The surface this binder covers is mostly one face of a helix, with small, largely nonpolar side chains at one end and positively charged ones toward the other. A neighboring short stretch of helix, loop and strand completes the site. It belongs to an IclR family transcriptional regulator domain-containing protein from an unclassified Streptomyces.

The target sequence: MGSRMFRLGLGWQPLPGTLALARGPVRELSRATGATVGIFVLREGRTLTAGTVPGELDAVTPMRAGMTFPWTTAAGKILVAGAPDSLPLDPPSRAWAREAARIRETGFALDRQEVMDGVCCVAVPLRGRGGAVVAALGALVDPDRPLPSLAASVVRTGKVISAAMQRRPGS

The starting design, an 81-residue minibinder: NNDDEQEALTKFLKILISMIDIVEYYARLGNDEKIIELITEALKEAKKQISPELYKIMLKQIKLTFSDYGIDFDEVLKLIQ

Predicted starting complex, target first:
């Protein structure tokens, strides 16, 4: 580790390790809820899809690894709120500053058709050692779905994945 | 209206997250007795603050959280009745 990347636990954990730990929980979340579930990272100011399990919405709004979206998605908001100093973004509005503070305080973000009509998203941070946000877990459903049960399931699943990431031996 | 619904959802999720964090913290310490004590009190308080529908969802999710850490939820169920 000869670069700034030696900063373990600062959102630079290897993505394949995160996806491996997330695979089972993500598949179970999608099976239990019917949602399309994905793991997202922020790259070059956009929300990048690192991996997905398709749910019911996939027939209408397919989501695949490698797809990018504006940072203003629920997943993007989680990522930007978690790492505001390290990202070259347009100057944040006062409204965003308040929302980012709320997201950091509460640990979740919602997107009710803010990016795409017919899509609602719940997202939570996936945290490595030291509490650094390394990725976001997002679940996508149509707007007619009851959000409380989905959101609760996403929150719990995110905590399970984060706990696993934090217990990984630091060999 | 949508603002009221969003406020209720936010309150529900903040309470849920707090309780999951308690379980994780004390599960790492191996202190199941503290988990039972604190979660019982938190559920009693949550019942006063959220709708019966949201409370039912919370009970389900906290039971699953206990299962995630191999902790029996039955004692909590007895204490909150």
């Amino acid at each position: 580790m000869g670069s700034r990347m030696f900063r373990l636990g600062l959102g630079w954990q290897p993505l394949p390790g995160t996806l491996a730990l997330a695979r089972g929980p993500v598949r179970e979340l999608s099976r239990a809820t019917g949602a399309t579930v994905g793991i997202f990272v922020l790259r070059e100011g956009r929300t990048l899809t690192a991996g997905t399990v398709p749910g019911e919405l996939d027939a209408v709004t397919p989501m695949r690894a490698g797809m990018t979206f504006p940072w203003t998605t629920a997943a993007g908001k989680i990522l930007v709120a978690g790492a505001p100093d390290s990202l070259p973004l347009d100057p944040p509005s006062r409204a965003w500053a308040r929302e980012a503070a709320r997201i950091r305080e509460t640990g979740f973000a919602l997107d009710r058709q803010e990016v795409m009509d017919g899509v609602c998203c719940v997202a939570v941070p996936l945290r490595g050692r030291g509490g650094a946000v390394v990725a976001a877990l997002g679940a996508l459903v149509d707007p007619d779905r009851p959000l409380p049960s989905l959101a609760a399931s996403v929150v719990r699943t995110g905590k399970v994945i984060s706990a696993a990431m934090q217990r990984r031996p630091g060999s | 209206n949508n603002d009221d619904e969003q406020e209720a959802l936010t309150k529900f999720l903040k309470i849920l997250i707090s309780m999951i964090d308690i379980v994780e913290y004390y599960a790492r310490l191996g202190n199941d007795e503290k988990i039972i004590e604190l979660i019982t009190e938190a559920l009693k308080e949550a019942k006063k603050q959220i709708s019966p529908e949201l409370y039912k969802i919370m009970l389900k999710q906290i039971k699953l959280t206990f299962s995630d850490y191999g902790i029996d939820f039955d004692e909590v169920l007895k204490l909150i009745q």

All structures and binding outcomes here were predicted by computer, not measured.

At the start, the binder's first helix ran along the target from P148 to Q166, also reaching E105, T106 and F108. Its third helix lay against the target between P148 and R156. Each variant was made from the best design so far, the parent, and compared with it.

The first mutation, L13K, replaced a first-helix leucine that rested on the target's F108 and A151. Predicted binding was severely impaired, and the variant had no reliable placement on the target. The likely reason is the cost of burying lysine's charge in a nonpolar patch.

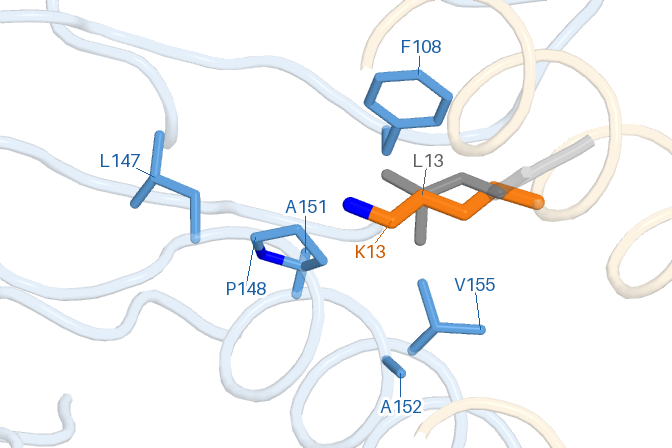
L13K overlaid on the parent's pose near target F108 and A151, with the old side chain gray, the new one orange and target residues blue. Dashes in these pictures mark polar contacts in a single prediction; the text goes by what most predictions agree on, which may be fewer bonds.

Next, K14R changed a lysine that formed a salt bridge with target E105 and touched T106, while I17W changed an isoleucine lying on target V155. With both in place, the binder was expected to bind far worse. No trustworthy pose emerged. Arginine keeps the charge, so tryptophan's bulk is the likelier culprit, though neither was tested alone.

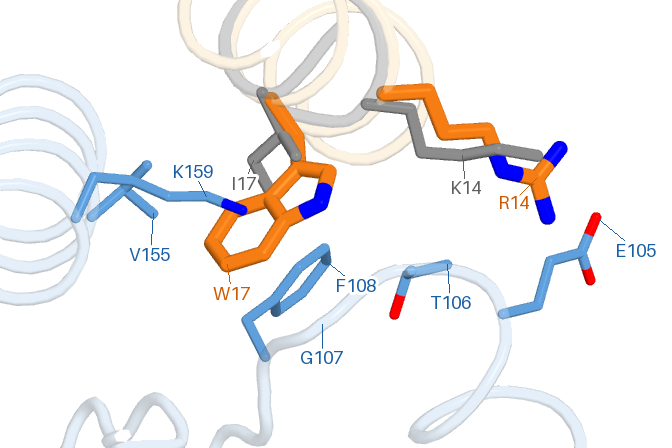
K14R and I17W overlaid on the parent's pose, near target E105, T106 and V155.

D68E lengthened a third-helix aspartate that paired with the target's R156. The complex was predicted to form more readily, and this variant became the parent. The glutamate gave up the salt bridge and lay against target V160, while binder L9 gained a contact with target L147. The extra methylene may have let the binder settle more comfortably.

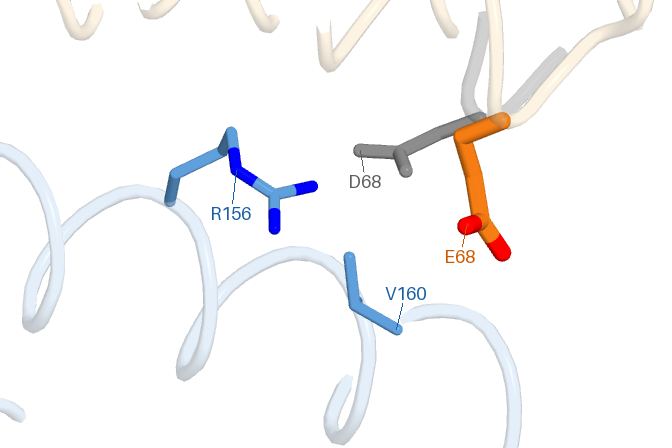
D68E beside target R156 and V160.

L54F and E68I altered two third-helix residues, which touched target P148 and V160 respectively. The modelled interface became neither clearly stronger nor weaker, so the parent stayed. Phenylalanine still sat on P148, while isoleucine only grazed target R156 and V160. Both positions seemed to allow some variety.

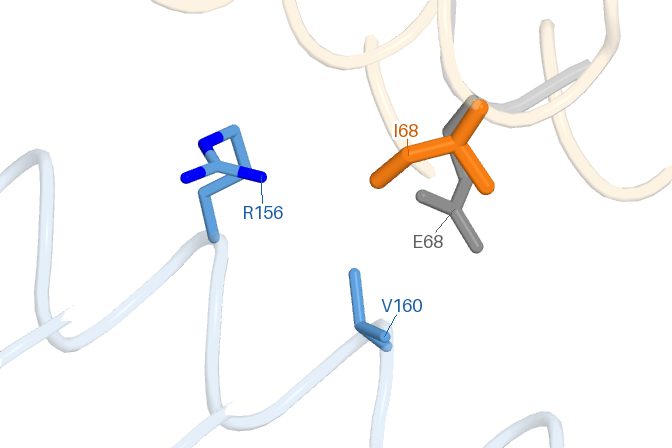
E68I beside target R156 and V160.

On the first helix, L9Q replaced a leucine against target L147 and P148, and T10S trimmed a threonine against target F108. Computed binding was badly impaired, with no dependable pose. Both mutations reduce the nonpolar surface offered to a greasy patch, which probably mattered, but their shares cannot be separated.

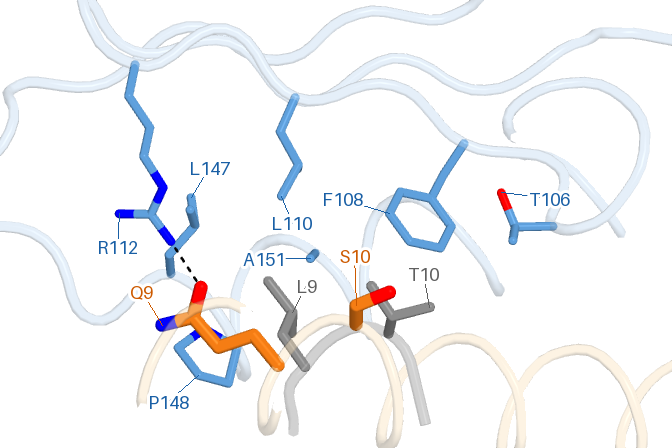
L9Q and T10S near target F108, L147 and P148.

D21H swapped out an aspartate that paired with target K159, and L64I reshaped a leucine lying along target R156. Carrying both, the binder was predicted to bind much worse. Histidine hardly reached K159, which paired with binder E24 instead. Isoleucine kept its contact, but binder F12, I20 and Q61 each lost one. Removing the original charge pair may have shifted the binder, though isoleucine's branching could also have contributed.

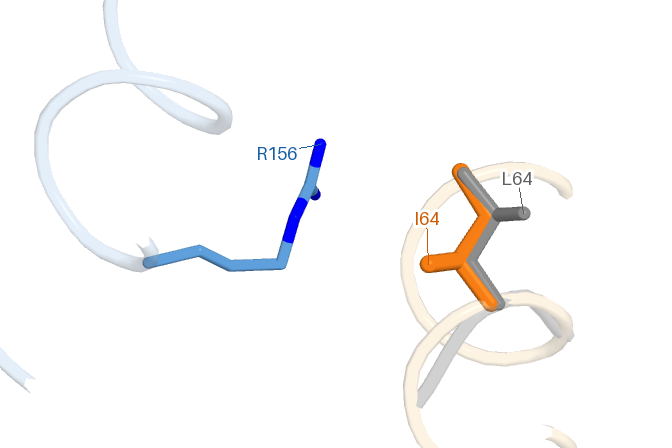
L64I beside target R156, with the parent overlaid on the variant's pose.

L13Y returned to the leucine on target F108 and A151. It came with Q61F, at a third-helix glutamine that touched target A152 and hydrogen-bonded to S153 and R156. The complex was expected to form far less readily, and no convincing arrangement appeared. Either ring might crowd this close-fitting surface, and phenylalanine cannot make glutamine's hydrogen bonds.

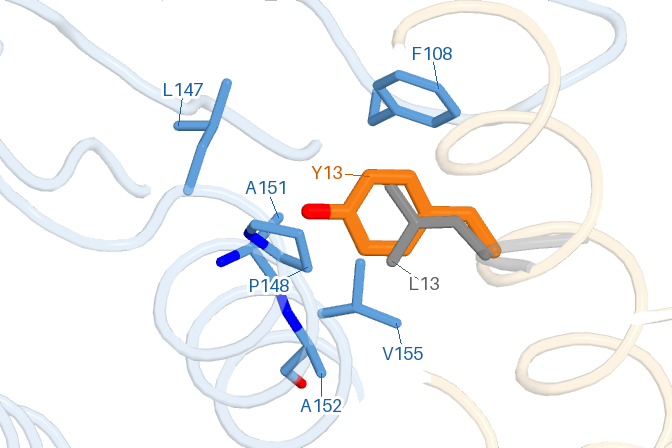
L13Y overlaid on the parent's pose, near target F108, A151 and A152.

I17W was then paired with E68P, replacing side chains that rested on target V155 and V160. The predicted interface became far weaker, leaving no reliable pose to inspect. Tryptophan may again have been too large, but proline can disrupt a helix, so either could be responsible.

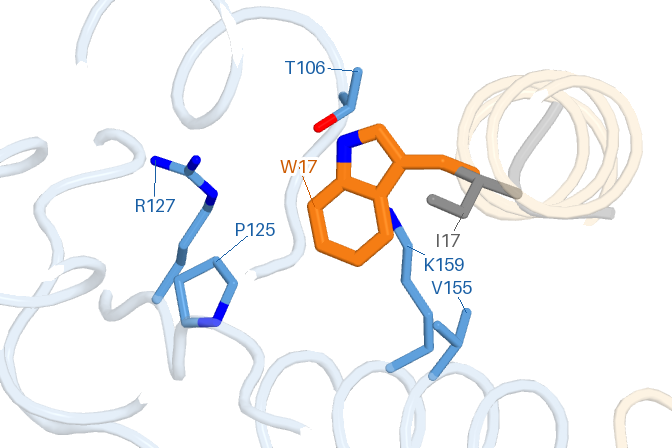
I17W overlaid on the parent's pose, near target T106, V155 and K159.

Early in the first helix, Q6E changed a glutamine that skimmed target L110 and R112, and F12M changed a phenylalanine on target A152. Predicted binding improved, and both mutations joined D68E in the new parent. Glutamate settled against L110, and methionine kept the A152 contact. Binder L16 also gained packing against target V155, as did binder Q61 against target R156. Flexible methionine may have allowed a snugger fit, although neither mutation can take the credit alone.

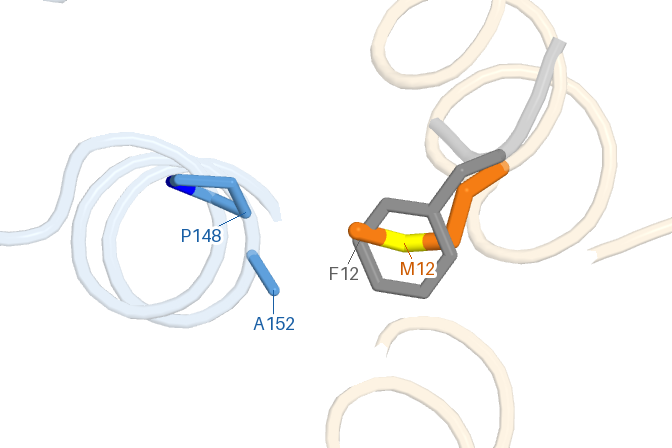
F12M beside target P148 and A152.

D3E altered a residue with no lasting target contact, and Y69F removed the hydroxyl from a third-helix tyrosine that brushed target A163 and R167. With these in place, the binder was expected to bind about the same, and the parent was kept. Neither new side chain held on to the target, suggesting that both lie outside the working interface.

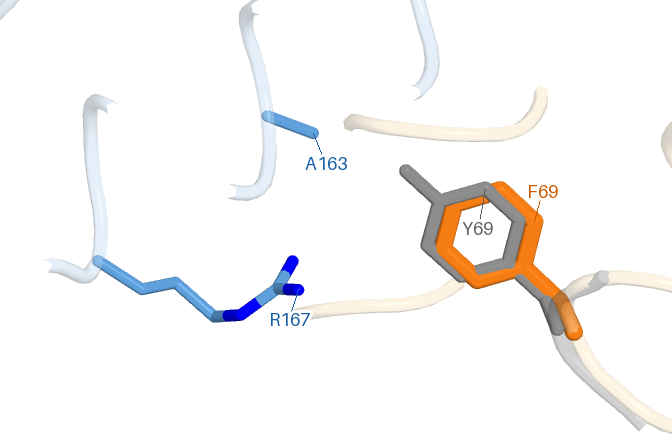
Y69F near target A163 and R167.

K14S shortened the lysine on target E105 and T106, while L64G removed the side chain lying along target R156. The complex was predicted to form less readily. Serine lost the salt bridge and scarcely reached T106, and glycine offered R156 only a backbone hydrogen bond. Lost charge pairing, lost packing and glycine's tendency to loosen helices are all plausible causes.

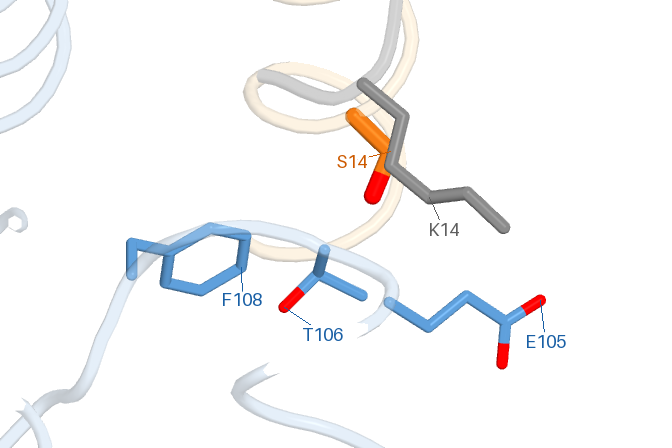
K14S near target E105, T106 and F108.

L54N put a polar residue in place of the leucine on target P148. The computed interface was about as strong as before, and the mutation was not kept. Asparagine made only a glancing contact, but binder M12 now reached P148, perhaps making up the difference.

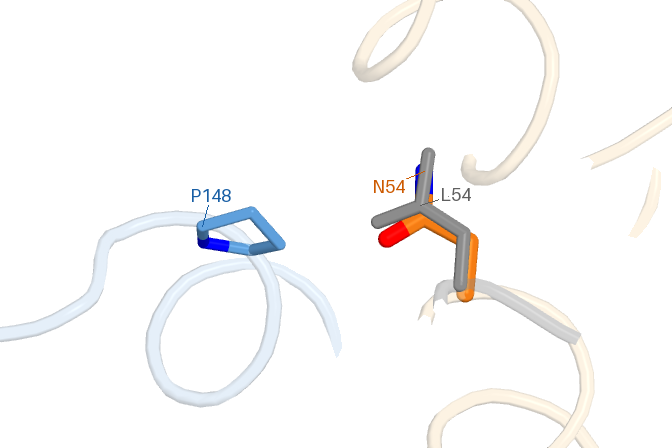
L54N beside target P148.

I17S shrank the isoleucine that by now touched target V155 and K159, and R28A shortened a first-helix arginine that grazed target Q166. Predicted binding was preserved, with no change of parent. Serine hydrogen-bonded to K159, alanine made no lasting contact, and binder T10 picked up target T106. The new contacts may have offset the lost packing.

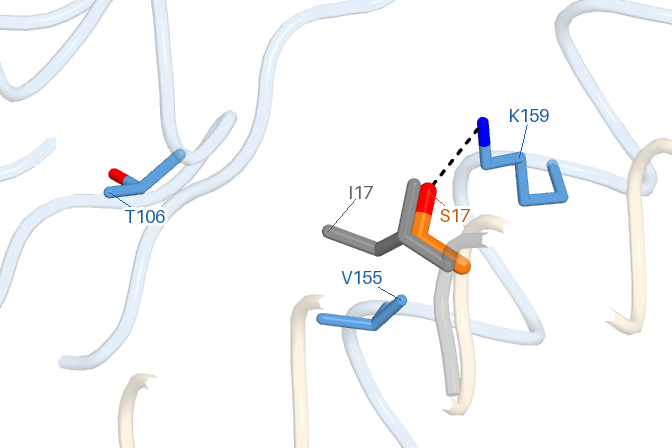
I17S near target T106, V155 and K159.

L16Y enlarged a first-helix leucine on target A152 and V155, while Y69E replaced the tyrosine near target A163 and R167. With this pair, the binder was modelled as binding far worse. Y16 kept leucine's contacts and added target R156, and E69 held none. However, binder M12 lost its packing on A152, and binder I20 and Q61 lost theirs on R156. The ring may have propped its neighbors off the surface, though Y69E cannot be excluded.

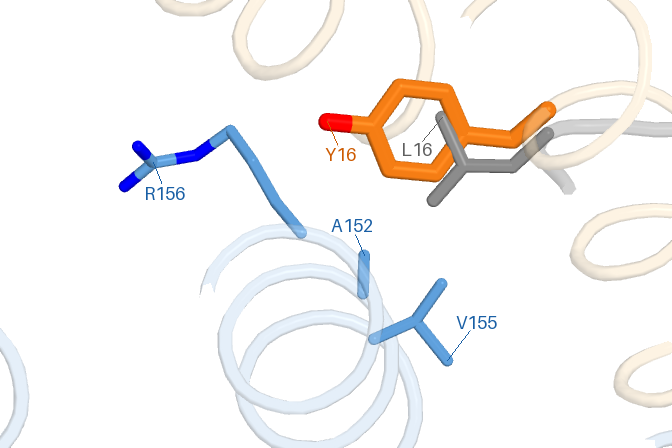
L16Y beside target A152, V155 and R156.

I22A trimmed a first-helix isoleucine that had no consistent contact with the target. The complex was expected to form about as readily, so the parent stood. Alanine made no contact either, and the binder apparently tolerated the smaller side chain.

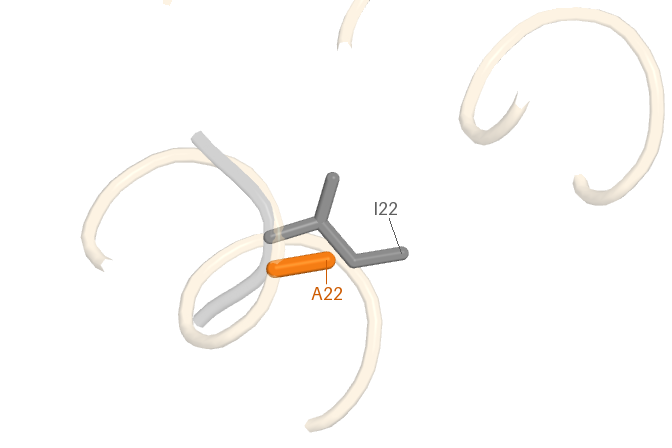
I22A, with no target residue close enough to draw.

Q61D changed only the glutamine that lay against target A152 and R156 and hydrogen-bonded to S153 and R156. The predicted interface became much weaker. Aspartate still touched A152 and formed a salt bridge with R156, but the S153 bond vanished. Binder M12 and L13 also came off target A152, and binder L16 came off target V155. Glutamine's reach and its ability to both donate and accept hydrogen bonds seem to be worth more here than a charge pair.

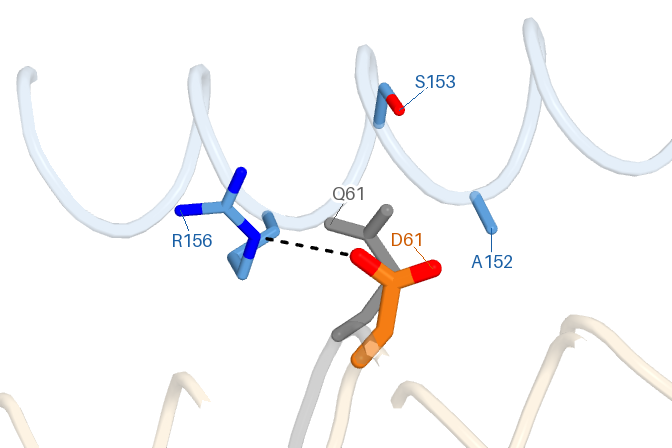
Q61D beside target A152, S153 and R156.

E68I, this time alone, replaced the glutamate on target V160. Computed binding was essentially preserved, and the parent was retained. Isoleucine just skimmed target R156 and V160, and binder E6 lost its contact with target L110. Neither the charge nor firm packing at position 68 appeared essential, so the contacts do not fully explain the earlier gain from D68E.

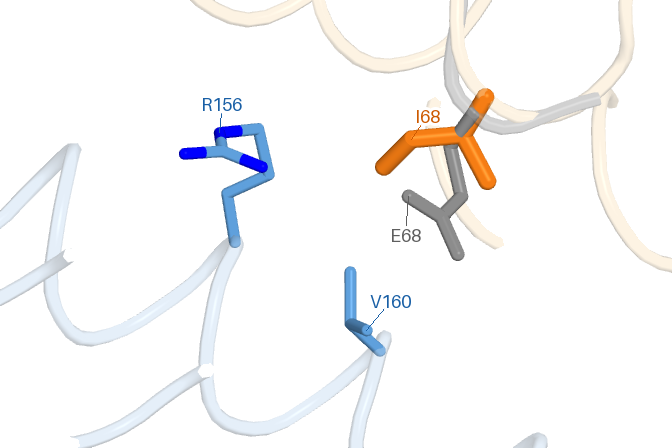
E68I near target R156 and V160.

Q61S shortened the glutamine on target A152, S153 and R156, and E68A shortened the glutamate on target V160. With both in place, the binder was predicted to bind far worse. Serine hardly reached the target and alanine made no lasting contact. Binder E6 lost target L110, and binder M12 and L13 again lost target A152. The resemblance to Q61D points toward position 61, although E68A may have contributed.

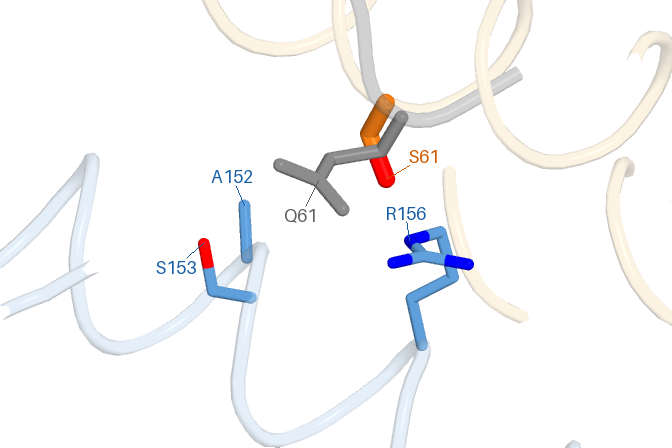
Q61S beside target A152, S153 and R156.

The best design overall carried Q6E, F12M and D68E. It was predicted to bind better than the starting design, with a confidently modelled interface.

Its sequence: NNDDEEEALTKMLKILISMIDIVEYYARLGNDEKIIELITEALKEAKKQISPELYKIMLKQIKLTFSEYGIDFDEVLKLIQ

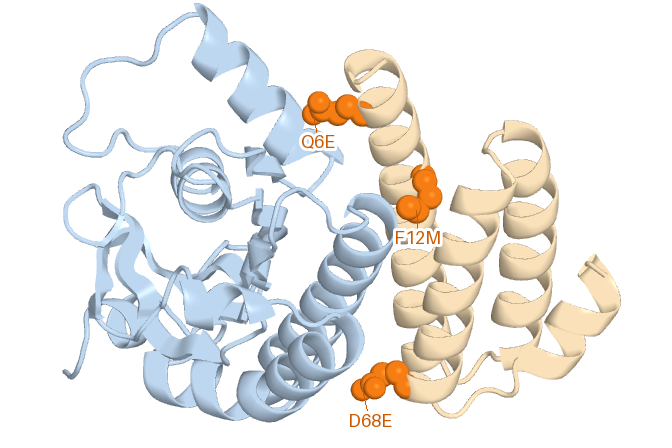
The final complex, with the target pale blue, the binder pale orange and the side chains of Q6E, F12M and D68E as orange spheres.

For this target, the predictions favor a stripe of medium-sized nonpolar side chains on the binder's first helix. L9, M12, L13 and L16 cover the target's F108, L147, P148, A151, A152 and V155. On the third helix, they favor glutamine at 61, hydrogen-bonding to target S153 and R156. Around that core, binder K14 and D21 pair with target E105 and K159, and binder L64 lies along target R156. These look worth keeping, though they were changed only in double mutants, as were positions 9, 12 and 16.

Glutamate at 6 with methionine at 12 was favored as a pair, and position 68 did about equally well with glutamate or isoleucine. Binder positions 3, 22, 28 and 54 tolerated the changes tried, as 17 did serine and 69 did phenylalanine. The clearest things to avoid are lysine at 13 and aspartate at 61. Paired mutations also argue against large rings at 13, 16, 17 or 61, a polar residue at 9, and glycine or proline in the third helix. A new salt bridge was no guarantee of better predicted binding when the surrounding packing was lost.